# Side-chain swaps in an antibody Fv against a DUF2922 protein

The target is a DUF2922 domain-containing protein from Negativicutes.

Target sequence: MAKTLEMVFRNTSGKEVTLNVADPKENLTLAEVKVIMQDIVAKNIFTSKTGDFAQVVEARMTSKDTAVLA

Starting Fv, numbered sequentially along its heavy (H:) and light (L:) chains: VH: QVQLQQSGPRLVRPSQTLSLTCAISGDSVSSSSALISWIRQSPSRGLEWLGRTKLGSRWYDDYAVSVKSRITVNPDTSRNQFTLQLNSVTPEDTALYYCARLDPDIETLNLLFDYWGQGTLVTVSS VL: QSALTQPASVSGSPGQSITISCTGTSSDVGLFIGISWYQQHPDKAPKVLLYEVSKRPSGVSSRFSGSKSGNTASLTISGLQAEDQADYHCSSFVLSRGIVFGGGTKLTVL

Modelled complex:
Amino acid sequence: MAKTLEMVFRNTSGKEVTLNVADPKENLTLAEVKVIMQDIVAKNIFTSKTGDFAQVVEARMTSKDTAVLA
Amino acid sequence: QVQLQQSGPRLVRPSQTLSLTCAISGDSVSSSSALISWIRQSPSRGLEWLGRTKLGSRWYDDYAVSVKSRITVNPDTSRNQFTLQLNSVTPEDTALYYCARLDPDIETLNLLFDYWGQGTLVTVSS
Amino acid sequence: QSALTQPASVSGSPGQSITISCTGTSSDVGLFIGISWYQQHPDKAPKVLLYEVSKRPSGVSSRFSGSKSGNTASLTISGLQAEDQADYHCSSFVLSRGIVFGGGTKLTVL
């Protein structure tokens, strides 16, 4: 089962942009992730084609399980 | 085509300030895509990211903790270049110094330093 | 001390495949964003081989491949050639530290 942490931000143009972390560590809490996302915005480390990251929107965990149909 | 041309002295005495420049062609220091970092390399520490300044709503600085008290990276918009200033150098600061551009496409966080300057070997010695 | 650990050296013979590992420390485990790999020949600046774990820029041979499992990324070089003899560096953005490089791995082709 593959897990992806999706960190969704809104940029200065009002568009949502997502940073993905493959196989994140176990037992991450929403509180921990939100603090990290706020730090990313505050440091202005990243930008997108349509503007800098301006606002934290949400964080979500996506799990994928693939079965071969034979 | 982006090109990065470095200049600066090769020998600096201990306690003095190391100052290097990175001139950019094919992009502008005022562009949000101008994500130029300073990186140094020594046999004992390998590649070491030092820091950068970046234009967002204002100039934002991000410096490695190991040098944060001594480092400044300044934009020079009239000459289209960035200048690294490292104060109070010691022989531990002897290294090959590079400037390099981080690819500005961050939708997936590429961590791709796609253009590098030629490198400047700086020796800190009395 | 680097937050990313690489073996100091690896070796292989022409035609073989080799793998170079890049492992995050336990204090930074689980929040690595992206992995890139650089090849550096003597007296040259590093050149990117892979980004986003496994993507190759235009002009990079398909002999270079990458993967990640947990906090360990791997660079695999298949069909080793003499010109692959170089230093190899991994890099990541570590949320608690910023941009970090591994210590580097010297590949010798025998």

All structures and outcomes here are computed predictions, untested by experiment.

## Trial 1: H:Pro104 to Ser

Swapping H:Pro104 to Ser in CDR-H3 is predicted to be harmless, with no clear gain over the starting design. Proline has no stable contact with the target, and serine only grazes target Thr47. The starting design remains the reference, the best design so far, on which each trial builds.

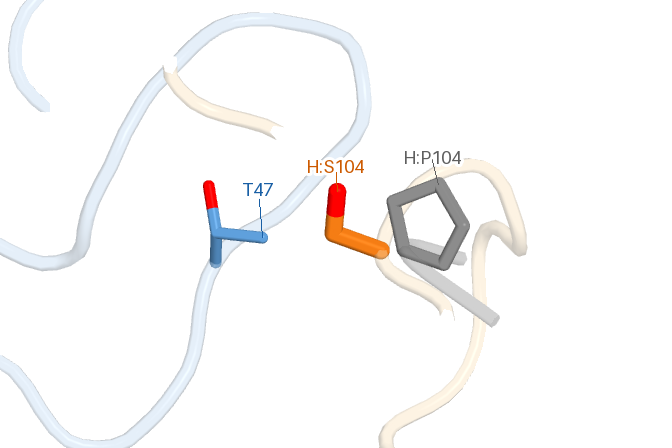
H:Pro104 to Ser beside target Thr47, with the old side chain gray, the new one orange and the target blue. These views use one predicted model apiece and draw its polar contacts as dashes; the discussion ignores those that don't recur across predictions.

## Trial 2: H:Leu112 to Ala

Changing H:Leu112 to Ala in CDR-H3 is predicted to improve binding. Neither residue keeps in contact with the target, but other parts of the loop engage. H:Pro104 gains a backbone-to-backbone hydrogen bond with target Thr47, while H:Asp105 rests against target Ser48 and forms a salt bridge with target Lys49. The smaller side chain may let the loop settle closer. This design becomes the reference.

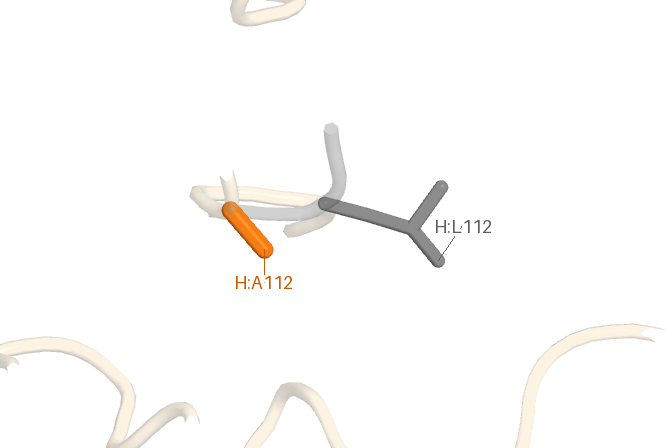
H:Leu112 to Ala, with no target residue near enough to draw.

## Trial 3: H:Tyr60 to Glu

The predicted effect of H:Tyr60 to Glu, in CDR-H2, is negative. Tyrosine lies against target Ala42, Lys43 and Asn44, whereas glutamate finds no lasting partner. The binder shifts, gaining some contacts but losing hydrogen bonds, including that from H:Pro104 to target Thr47. The ring may help position this version of the binder, and it stays.

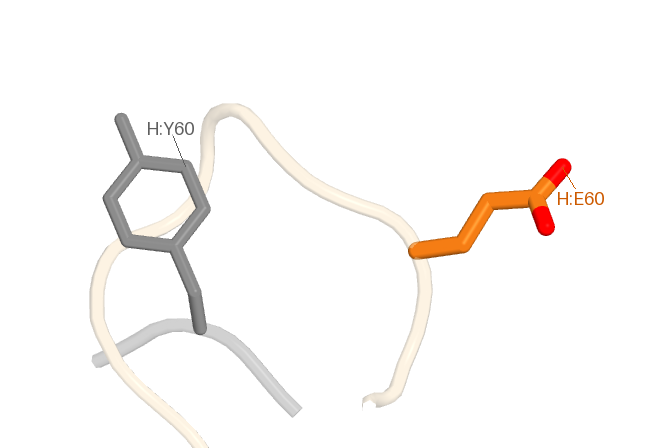
H:Tyr60 to Glu, with the old binder overlaid on the new pose and no target residue in range.

## Trial 4: L:Leu95 to Ile

With L:Leu95 to Ile in CDR-L3, the design is predicted to bind about as well as the reference. Leucine touches target Ile36 and Phe46. Isoleucine touches target Ile36, Asp39 and Ile40, and its backbone hydrogen-bonds to target Lys43. These equally sized hydrophobic residues seem to trade comparable contacts, and the swap is not kept.

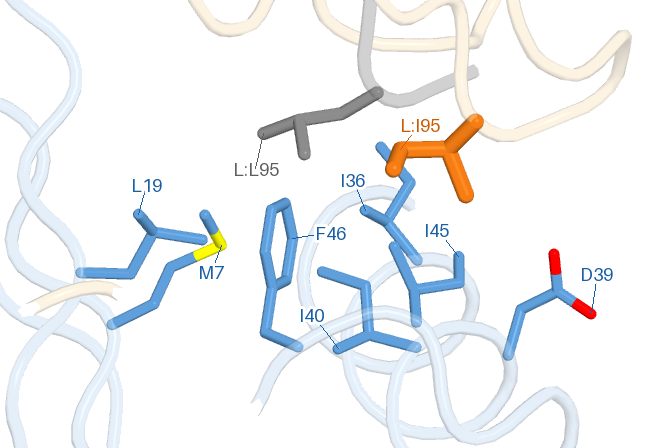
L:Leu95 to Ile among target residues including Ile36, Asp39, Ile40 and Phe46.

## Trial 5: H:Leu55 to Phe

The CDR-H2 swap H:Leu55 to Phe is predicted to be neutral. Both side chains merely brush target Asn44 and Asp52, so the ring apparently finds little extra surface to cover. The reference is unchanged.

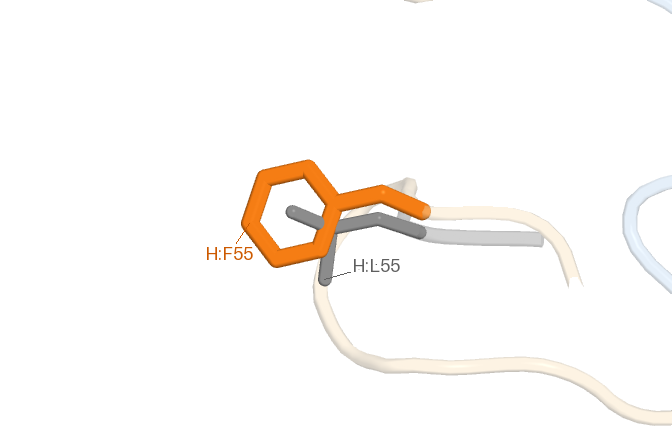
H:Leu55 to Phe, with no target residue close enough to show.

## Trial 6: H:Arg52 to Ser

Swapping H:Arg52 to Ser in CDR-H2 is predicted to impair binding. Arginine donates a hydrogen bond to the backbone of target Lys43, while serine, probably too short to reach, makes no stable contact. H:Lys54 also loses its hydrogen bond to target Asn44, although H:Tyr60 now touches target Ile45. Arginine is retained.

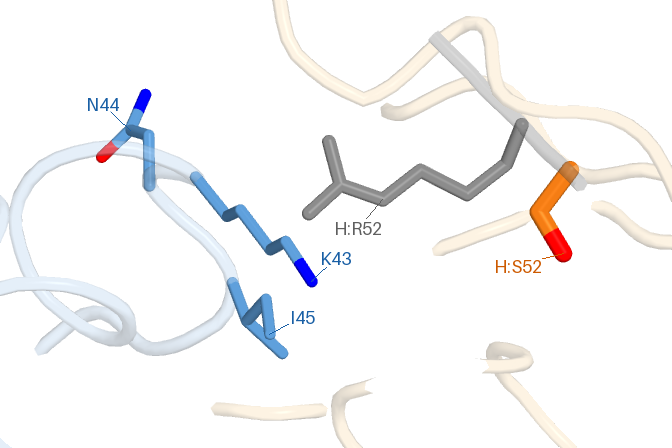
H:Arg52 to Ser near target Lys43, Asn44 and Ile45.

## Trial 7: H:Ile106 to Trp

The variant carrying H:Ile106 to Trp in CDR-H3 is expected to be a weaker binder. Isoleucine nestles among target Leu19, Phe46 and Phe53 and pairs its backbone with that of target Thr47. Tryptophan meets only target Ser48 and Phe53, and the backbone bond disappears. Its rings seem too bulky for this hydrophobic patch, and the reference stands.

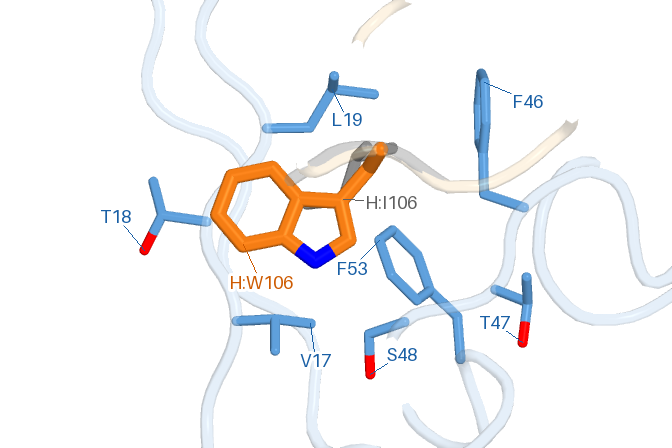
H:Ile106 to Trp among target residues including Leu19, Phe46, Thr47, Ser48 and Phe53.

## Trial 8: H:Tyr60 to Trp

Changing H:Tyr60 to Trp is predicted to be harmful. Of tyrosine's partners, tryptophan keeps only target Asn44. H:Arg58 gains polar contacts with target Asn44 and Asp52, but H:Lys54 and H:Pro104 lose their hydrogen bonds, as they do with glutamate at this position. An aromatic ring alone seems insufficient to preserve those bonds, and the swap is dropped.

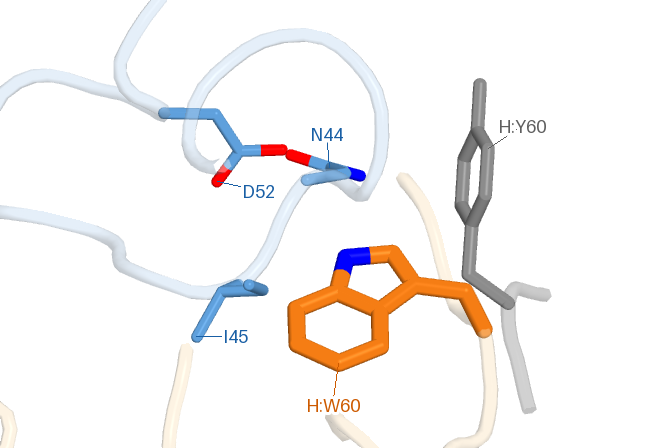
H:Tyr60 to Trp near target Asn44, Ile45 and Asp52, with the old binder overlaid on the new pose.

## Trial 9: H:Leu55 to Thr

With H:Leu55 to Thr, the design is predicted to bind worse. Leucine's glancing contacts vanish, along with the hydrogen bonds from H:Arg52 to target Lys43 and from H:Pro104 to target Thr47. Since phenylalanine is tolerated, the smaller, beta-branched threonine may act indirectly by altering the shape of CDR-H2. Leucine stays.

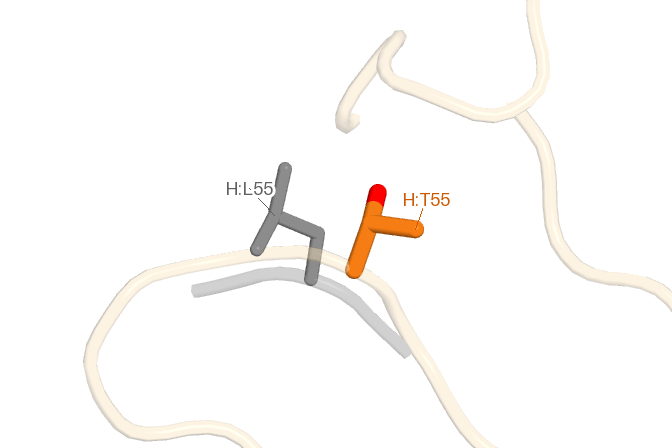
H:Leu55 to Thr, with the old binder overlaid on the new pose and no target residue in range.

## Trial 10: H:Tyr60 to Glu and H:Pro104 to Ser

Together, H:Tyr60 to Glu and H:Pro104 to Ser have a positive predicted effect. Glutamate again gives up tyrosine's contacts. This time, however, H:Ser104 preserves the backbone bond to target Thr47 and adds a hydrogen bond to the backbone of target Ile45. H:Arg52 also reaches the backbone of target Asn44, while L:Ile33 meets target Phe46 and L:Phe93 meets target Lys43.

Glutamate alone is predicted to be harmful on this same reference, and serine alone neutral on the starting design. Serine's hydroxyl may anchor CDR-H3 well enough to make tyrosine dispensable. Serine is not tested alone alongside H:Ala112, however, so glutamate's share in the gain is unknown. Both swaps enter the reference.

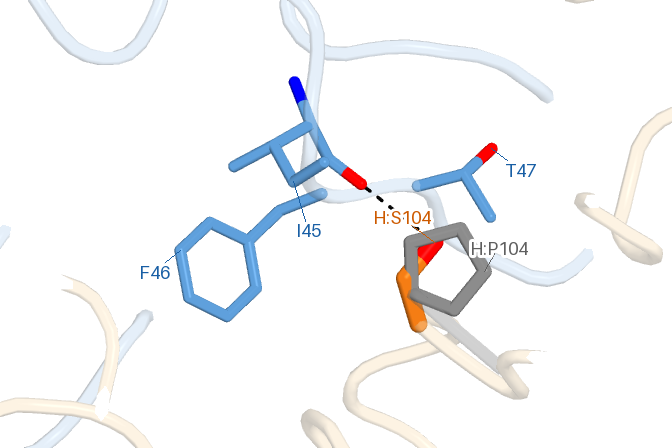
H:Pro104 to Ser beside target Ile45, Phe46 and Thr47.

## Trial 11: H:Glu107 to Asn

Swapping H:Glu107 to Asn in CDR-H3 is predicted to impair binding severely. Glutamate lies along target Lys49 and hydrogen-bonds to its backbone, whereas asparagine scarcely reaches it. Other losses include the salt bridge from H:Asp105 to that lysine. Glutamate's length and negative charge may both suit this site, and it is retained.

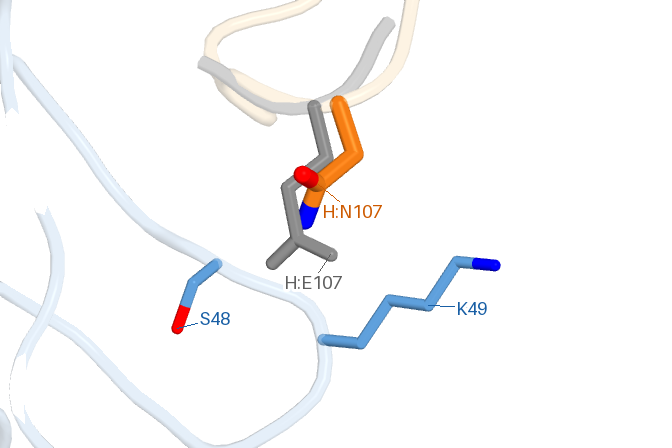
H:Glu107 to Asn beside target Ser48 and Lys49.

## Trial 12: H:Arg52 to Phe and H:Ser57 to Lys

Combining H:Arg52 to Phe with H:Ser57 to Lys in CDR-H2 is expected to give a much weaker binder. Arginine bonds to the backbone of target Lys43 and Asn44 and touches target Ile45, while serine skims target Asn44. Neither replacement holds a contact. Phenylalanine cannot donate arginine's hydrogen bonds, a plausible cause given trial 6, but lysine may contribute too. Neither swap is kept.

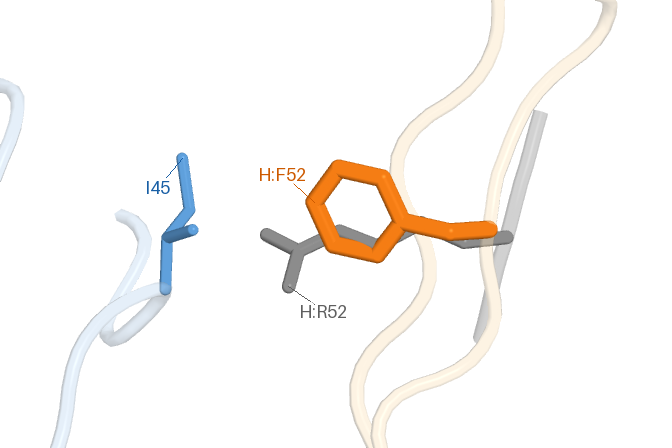
H:Arg52 to Phe near target Ile45, with the old binder overlaid on the new pose.

## Trial 13: H:Glu107 to Ile

The predicted effect of H:Glu107 to Ile is strongly negative. Isoleucine loses the hold on target Lys49 and only grazes target Thr47. The binder shifts, and H:Ser104 loses its bonds to target Ile45 and Thr47. Taken with the asparagine result, this suggests that the loop depends on a carboxylate with enough reach. The reference keeps glutamate.

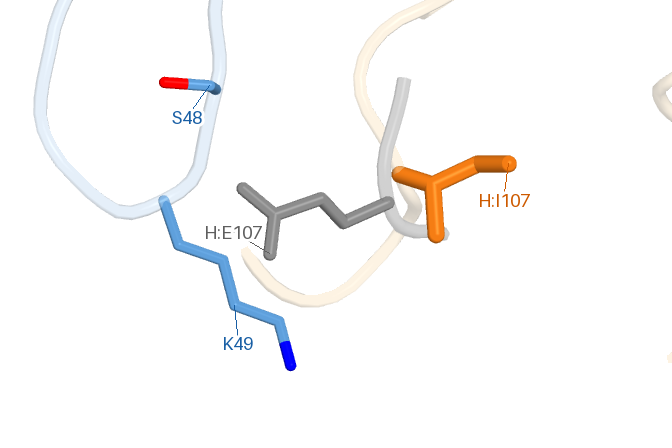
H:Glu107 to Ile beside target Ser48 and Lys49.

## Trial 14: L:Leu95 to Phe

Changing L:Leu95 to Phe is predicted to be helpful. In the current reference, leucine contacts target Ile36 and Asp39, with a backbone hydrogen bond to target Lys43. Phenylalanine gives up that bond but extends along the helix to target Val35. L:Phe93 also gains contact with target Asp39 and Ile40, and L:Ile33 with target Met7. The broad ring probably covers the helix more fully than leucine or isoleucine can. This design becomes the reference.

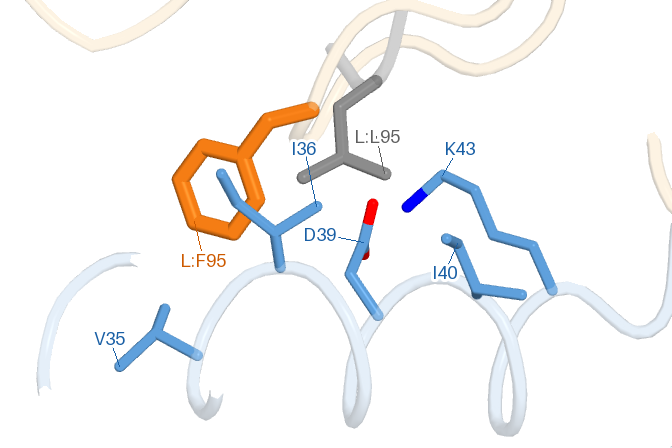
L:Leu95 to Phe beside target Val35, Ile36, Asp39, Ile40 and Lys43.

## Trial 15: H:Ser104 to Met and H:Glu107 to Asn

With H:Ser104 to Met and H:Glu107 to Asn, the design is predicted to bind far worse. Methionine leans on target Ile45 and Phe46 but lacks serine's hydrogen bonds, and asparagine again hardly reaches target Lys49. H:Arg52 also loses its bonds to the target backbone. Asparagine alone carries a large predicted penalty in trial 11, so methionine's own effect is unclear. Both swaps are dropped.

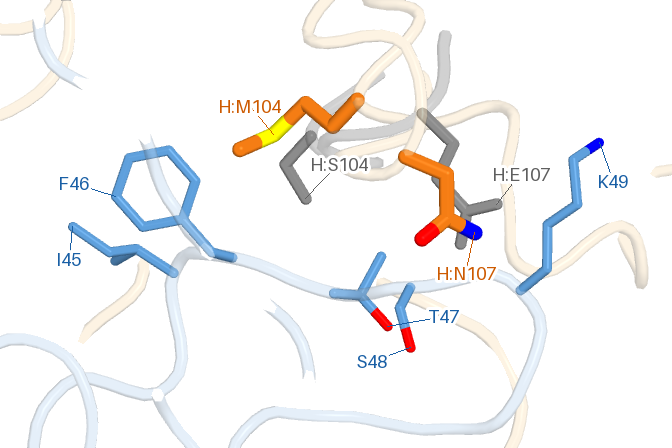
H:Ser104 to Met and H:Glu107 to Asn along the target loop from Ile45 to Lys49.

## The final design

The best design overall comes from trial 14 and carries H:Tyr60 to Glu, H:Pro104 to Ser, H:Leu112 to Ala and L:Leu95 to Phe. It is predicted to bind far better than the starting design, and its interface is modelled with confidence.

Final sequence: VH: QVQLQQSGPRLVRPSQTLSLTCAISGDSVSSSSALISWIRQSPSRGLEWLGRTKLGSRWEDDYAVSVKSRITVNPDTSRNQFTLQLNSVTPEDTALYYCARLDSDIETLNLAFDYWGQGTLVTVSS VL: QSALTQPASVSGSPGQSITISCTGTSSDVGLFIGISWYQQHPDKAPKVLLYEVSKRPSGVSSRFSGSKSGNTASLTISGLQAEDQADYHCSSFVFSRGIVFGGGTKLTVL

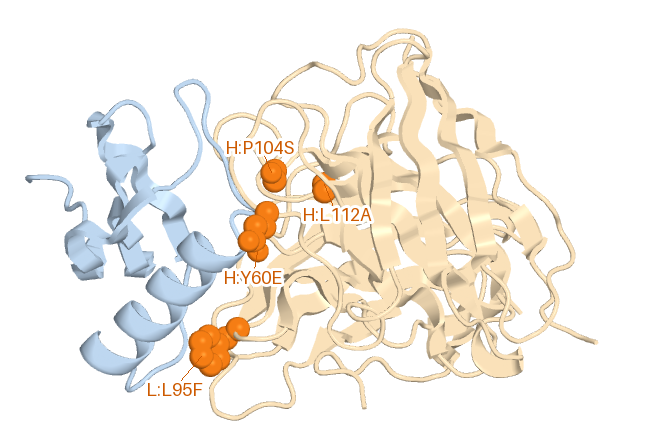
The final complex, with the target pale blue, the binder pale orange and side chains that differ from the start as orange spheres.

## What this target wants from a binder

The predictions favor hydrogen bonds to the target backbone from Lys43 to Lys49. These come from a long donor at H:Arg52, a small hydroxyl at H:Ser104, a carboxylate at H:Glu107 and the CDR-H3 backbone itself. Complementary charges accompany them, with H:Asp105 facing target Lys49 and H:Lys54 facing target Asp52.

They also favor hydrophobic side chains sized to their sites: compact H:Ile106 against target Phe46 and Phe53, and aromatic L:Phe95 along the target helix. L:Leu31, L:Ile33 and L:Phe93 extend this packing in the model, although no trial varies them. Away from direct contact, alanine is preferred to leucine at H:112, while H:Glu60 is favored only in the company of H:Ser104.

The predictions argue against removing the carboxylate of H:Glu107 or the reach of H:Arg52, against tryptophan at H:60 or H:106, and against threonine at H:55. Extra bulk is favored on the helix, while along the target loop the priority appears to be keeping the backbone hydrogen bonds intact.